The starting design is an 80-residue helical minibinder set against a lipocalin/cytosolic fatty-acid binding domain-containing protein from Chironomini.

Target sequence: MEKFLNKKYKLDKCENLDEFLMEMGMNSITRKIAKTLTTTLQLTKKSDGTYSLNSTILVFSTSQKFTLGVGKDLTTTDGRKVNNIFYIEGNKLIEKQIGERTLIIEREFFDDHLIAKATFSDSNIICTSVCKALPD

Starting binder: SNHNLDRLYFVVNVLATGLAYAEGGMSAEDAGREIIRILMKFARNKSKEEQRYYFRRILQVFRKYPKLVEAIRKEWEKAQ

Predicted complex (target, then binder):
Amino acid sequence: MEKFLNKKYKLDKCENLDEFLMEMGMNSITRKIAKTLTTTLQLTKKSDGTYSLNSTILVFSTSQKFTLGVGKDLTTTDGRKVNNIFYIEGNKLIEKQIGERTLIIEREFFDDHLIAKATFSDSNIICTSVCKALPD
Amino acid sequence: SNHNLDRLYFVVNVLATGLAYAEGGMSAEDAGREIIRILMKFARNKSKEEQRYYFRRILQVFRKYPKLVEAIRKEWEKAQ
């Protein structure tokens, strides 16, 4: 994983995005909008060993800070509680949002691209995203 | 929170409201009120600095729609 730190990746294409968003309860208008959004991703690591998953959607940037294997209790916007945990397996960053429905996101890092797969543990729908590495 | 999903819902709902305004389906006042409602719901547990960051980015998104920008600013001031 170390050689992929600080690399920026930009969303290129998605498979099953519409089906995945529909399963989440998104209406047709918001699904149309979601398919047009420019997104970027970058994984960084601080000297204290904490990680940050830095992302943008359109002009909105955020950093999600975490320690590997350490669950964090989070409350969703609608008040539901989930426990969010990150793991690294080789070149894969695995995120699990454990709750009534567990969301699993696997991000596989390569030199020139990234493959992200998102699925709910109770669903056959896998949203596959391919991101291209941006120049250093 | 469901960090990535909550932010995705925030962005798409803000843009859907702006689209409804641009197509004539909402007044600037109603769209401004709805956009600030979406922001405050998303950011209620975030710092004031983070809330202001998202507010400024919303204005950037709608910079070409001055009546909507003014309505958003007015509703932001009420929510302070």

The binder's first helix supplies most of the interface, lying between the target's helical region around M24 and I33 and its strands carrying I57 and F60. The second helix reaches target loop residue T77, and the third covers target V59 and F60. All structures and outcomes here are computed, and none has been tested in the laboratory. Each candidate is made from, and compared with, the best design so far, called the parent.

Q: What do L5Y and D6Y, both in the first helix, do together?

A: The candidate ranks worse. Binder Y5 adds target F20 to the leucine's contacts, while Y6 rests against target T76 and T77 without the aspartate's hydrogen bonds to T77. That loss may matter, but the mutations cannot be judged separately.

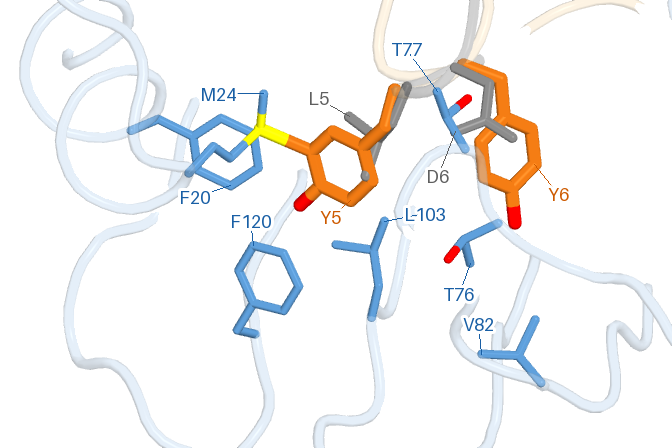
L5Y and D6Y near target F20, M24, T76 and T77, with old side chains gray, new ones orange and target residues blue. Only one of the repeated predictions is pictured each time, with dashes for its possible hydrogen bonds; the discussion ignores those that don't recur across predictions.

Q: How does Y9W, further along that helix, fare?

A: The predicted effect is positive, and this becomes the parent. Tryptophan gives up the tyrosine's hydrogen bond to the target M24 backbone, but keeps contact with M24 and M26 and adds G25. Its broader ring probably covers this surface better.

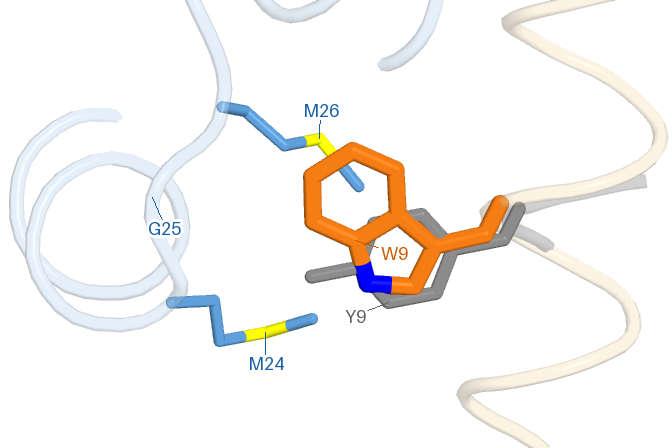
Y9W beside target M24, G25 and M26.

Q: And F10I, at the neighboring position?

A: It ranks far worse and is dropped. The phenylalanine lies against target F60, whereas isoleucine only grazes target T77, suggesting that this parent depends on the contact between rings.

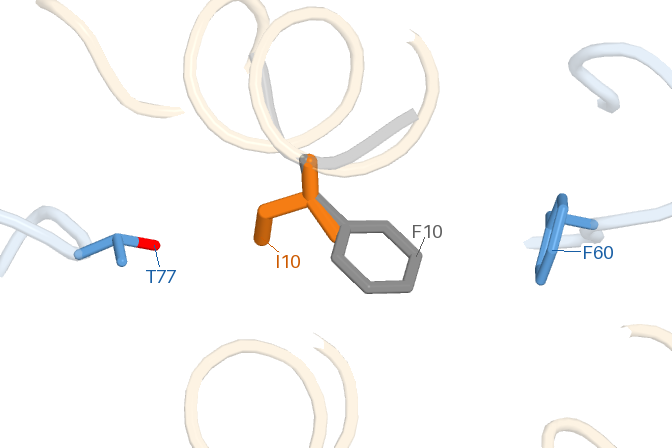
F10I with target F60 and T77.

Q: What follows from H3F in the N-terminal loop with Y54F in the third helix?

A: The pair is superior by the score, and both are carried forward. Where histidine makes only glancing contact, binder F3 nestles among target F20, I105, A116, K117, A118, C127 and S129. Binder F54 keeps target F60 and adds T62. Filling a largely nonpolar pocket with F3 is a plausible explanation, though neither mutation is tested alone.

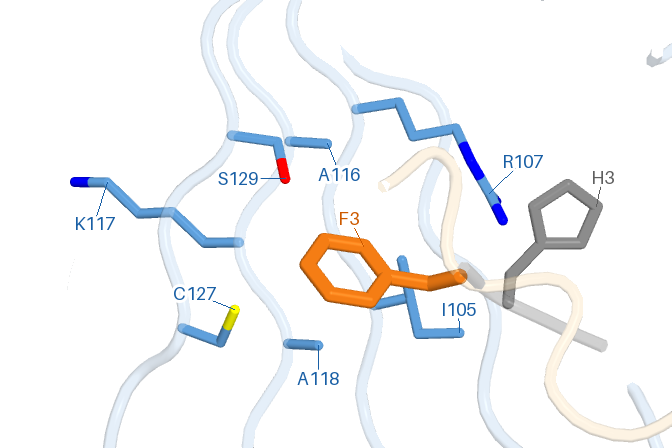
H3F among target I105, A116, A118, C127 and S129.

Q: What if F3Y adds a hydroxyl to that loop's ring?

A: The ranking hardly moves, so the parent stays. Tyrosine forms a hydrogen bond to target S129 but loses A116 and K117, apparently an even trade.

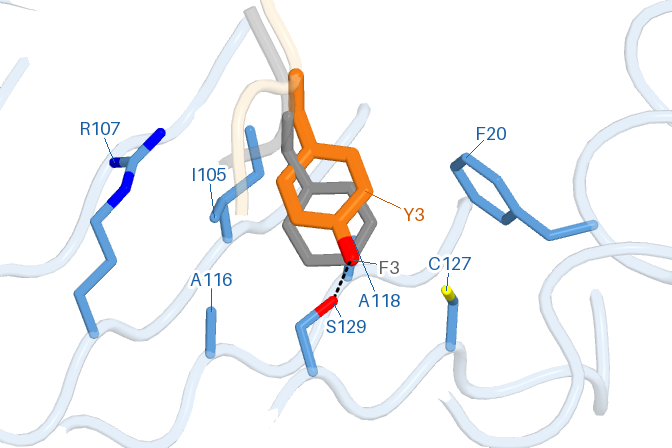
F3Y with target F20, I105, C127 and S129.

Q: How does K41S, in the second helix, compare?

A: Its predicted effect is neutral, and it is not kept. Serine has no lasting contact to replace the lysine's with target T77, which therefore seems to contribute little.

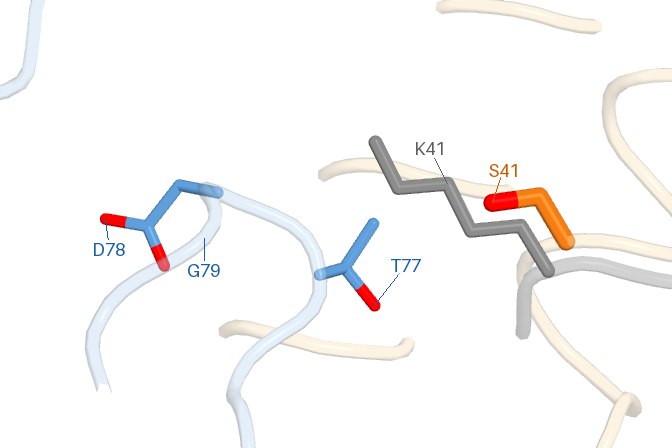
K41S near target T77, D78 and G79.

Q: What comes of combining D6E and F10L?

A: They are expected to reduce affinity and are set aside. Binder E6 preserves the aspartate's contacts with target T76 and T77, but L10 leaves target F60, and binder W9 loses target M24 and M26. These losses may explain the decline, without showing which mutation is responsible.

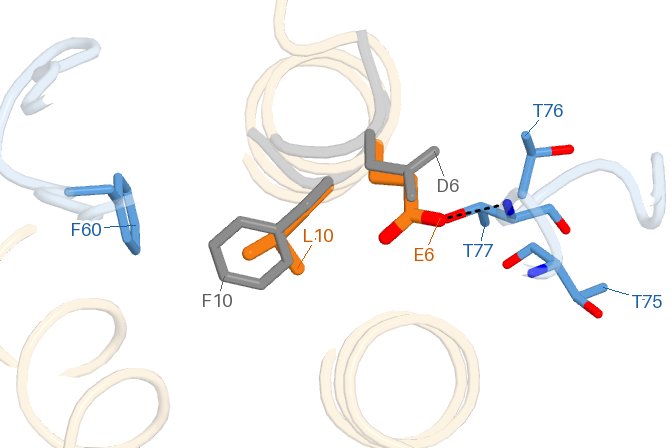
D6E and F10L with target F60, T76 and T77.

Q: Suppose F10L comes with the loop mutation N2D instead?

A: This candidate ranks level with the parent, which is retained. Binder L10 only brushes target F60, while D2 keeps its backbone hydrogen bond to target R107, meets T39 and hydrogen-bonds to S55. The loop's gains might offset the missing ring.

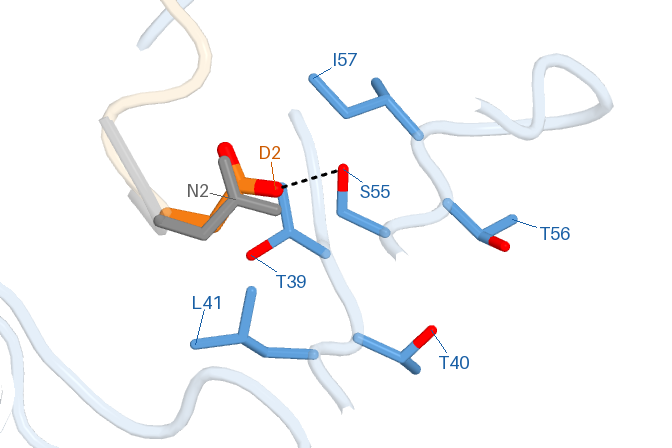
N2D near target T39, L41 and S55.

Q: What does L15M do in the first helix?

A: Expected affinity is about unchanged, and leucine stays. Methionine touches the same target residues, I33 and L58, so this nonpolar patch seems to accept either side chain.

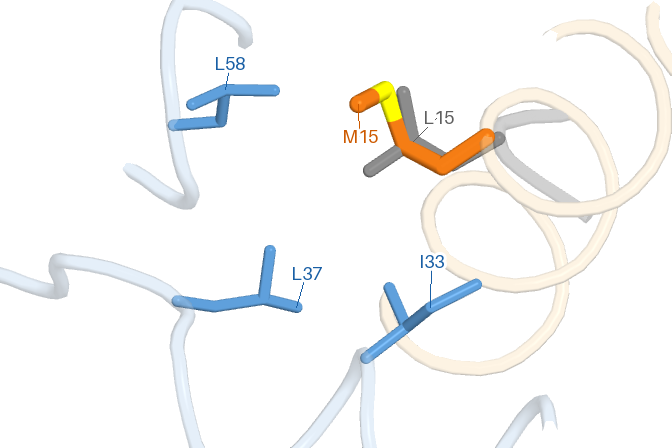
L15M beside target I33, L37 and L58.

Q: How about shortening two first-helix side chains with R7S and F10V?

A: The pair is comparable by the score and is not adopted. Serine loses the arginine's hydrogen bonds to target S55 and T62, and valine loses target F60. The contacts do not explain why this costs so little, but evidently a ring at binder position 10 is not essential in every setting.

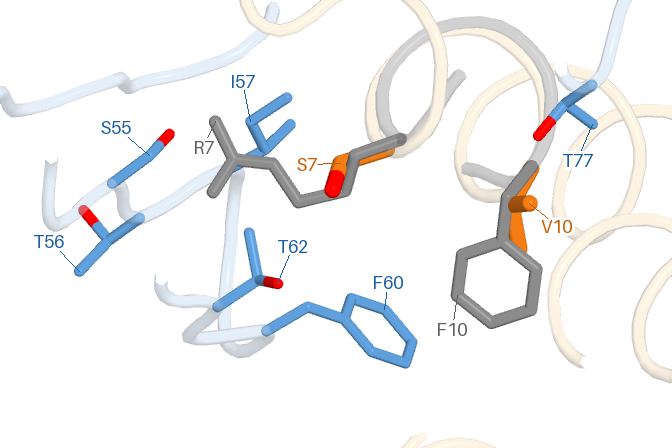
R7S and F10V with target S55, I57, F60 and T62.

Q: What happens when F54R puts a charge in the third helix?

A: The predicted effect is negligible, leaving the parent in place. Arginine scarcely reaches target F60, where phenylalanine meets both F60 and T62. New hydrogen bonds from binder N2 and N4 to target T56 and S55 may compensate.

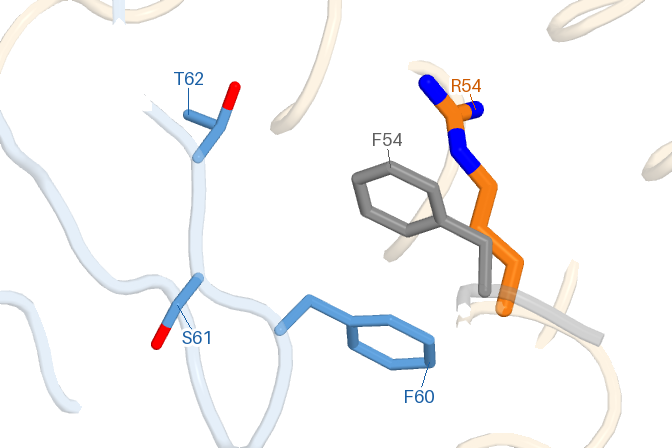
F54R next to target F60, S61 and T62.

Q: And if K41G removes a side chain altogether?

A: It ranks about the same, and lysine is retained. Its contact with target T77 disappears, as it does with serine, reinforcing the inference that this contact is dispensable.

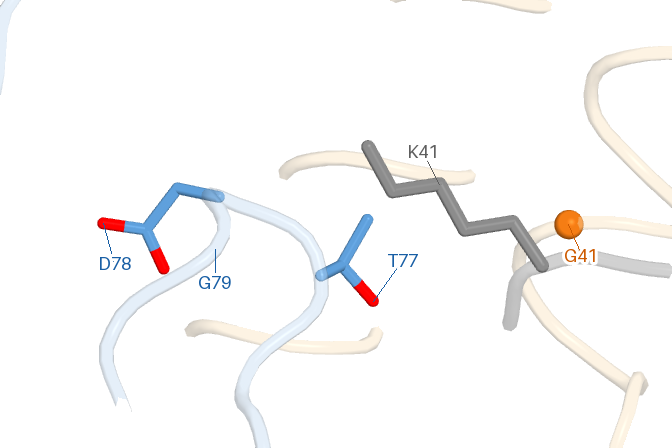
K41G near target T77, D78 and G79.

Q: Where does R57K, in the third helix, leave the design?

A: It is on a par with the parent and goes no further. Lysine lies against target V59 and F60 just as arginine does, presumably because both offer a long hydrocarbon stem.

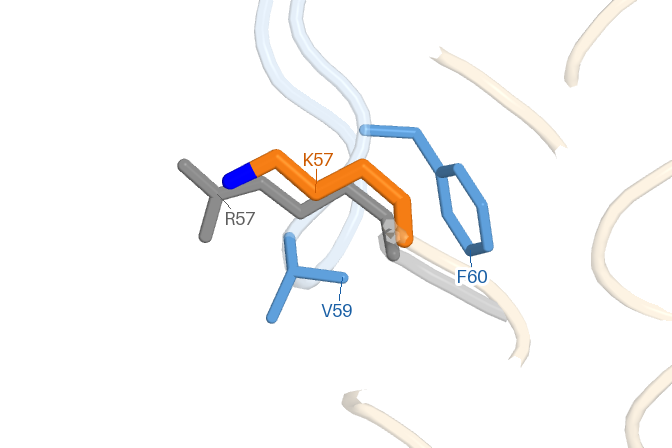
R57K with target V59 and F60.

Q: What is the result of A16L in the first helix plus K41R?

A: The predicted effect is strongly negative, and both are discarded. Binder L16 settles against target I33, which alanine only skims, and R41 adds a hydrogen bond to the target T77 backbone. Meanwhile, binder V12 loses target M26. Extra bulk may shift the first helix, but the contacts do not clearly account for so large a drop.

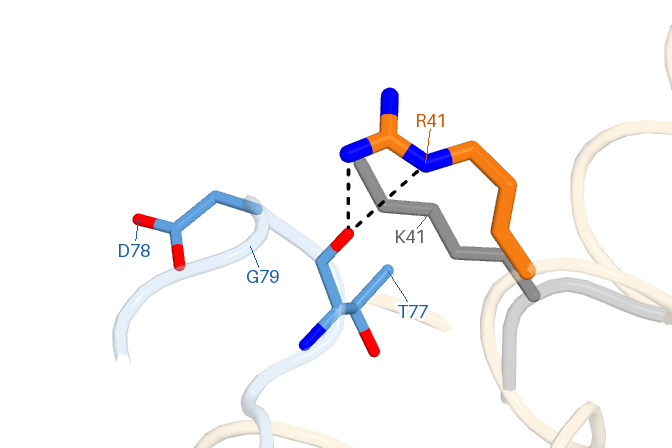
K41R beside target T77, D78 and G79.

Q: How do L15I and the second-helix mutation F42I fare together?

A: They make little difference by the score, so the parent stands. Binder I15 keeps target I33 but loses L58, while I42 meets target T77 more fully than phenylalanine does. The changes may cancel out.

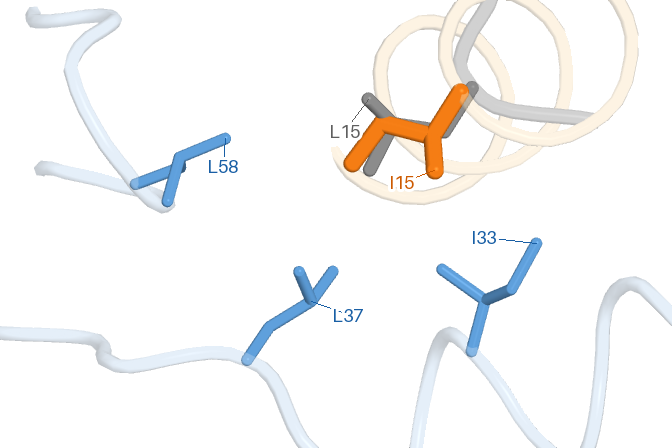
L15I with target I33, L37 and L58.

Q: What does R7L do in the first helix?

A: It is expected to enhance affinity and is kept. Leucine gives up the arginine's hydrogen bonds to target S55 and T62, yet stays against S55, I57 and T62 and adds F60. A nonpolar side chain probably suits these surroundings better than a charge that must shed water. Serine, tried alongside F10V, also removes the charge but brings no gain, so filling the space seems to matter too.

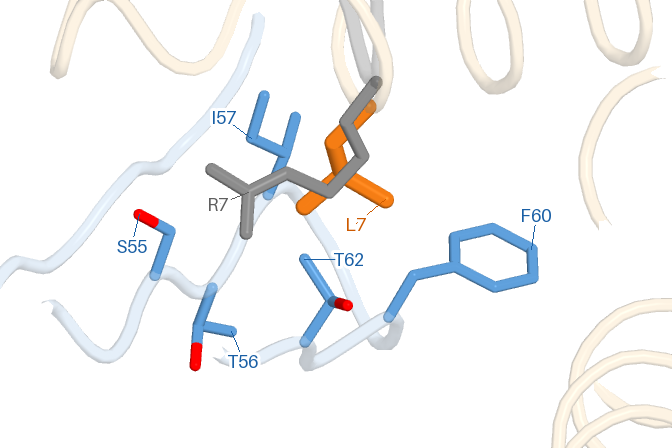
R7L among target S55, I57, F60 and T62.

That candidate is the best overall. It carries H3F, R7L, Y9W and Y54F, ranks far better than the start, and has a confidently predicted interface.

Final binder: SNFNLDLLWFVVNVLATGLAYAEGGMSAEDAGREIIRILMKFARNKSKEEQRYFFRRILQVFRKYPKLVEAIRKEWEKAQ

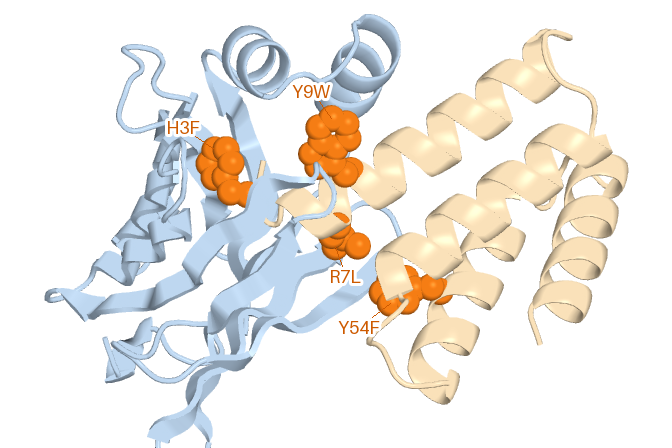
The final complex, with the target pale blue, the binder pale orange and side chains that differ from the start as orange spheres.

For this target, the predictions favor a largely nonpolar face on the binder's first helix. The clearest preferences, each shown by a single mutation, are leucine at 7 against target I57 and F60 and tryptophan at 9 over target M24 and M26. Binder L5, L8, V11, V12 and L15 complete that face. In the N-terminal loop, an aromatic ring at 3, either phenylalanine or tyrosine, fits the pocket around target F20, I105 and C127.

Target F60 is also surrounded by binder F10, F54, R57, I58 and V61. Phenylalanine is the safest choice at 10, although smaller residues are tolerated in some combinations. Modelled hydrogen bonds from binder N2, N4, D6 and Y53 accompany the nonpolar contacts, while positions 15, 41, 54 and 57 accept some substitution.

The predictions argue against isoleucine at binder position 10 and against the pairs L5Y with D6Y, D6E with F10L, and A16L with K41R. They favor well-fitted nonpolar side chains at 7 and 9 even at the price of hydrogen bonds, and they do not reward added bulk or an extra hydrogen bond for its own sake.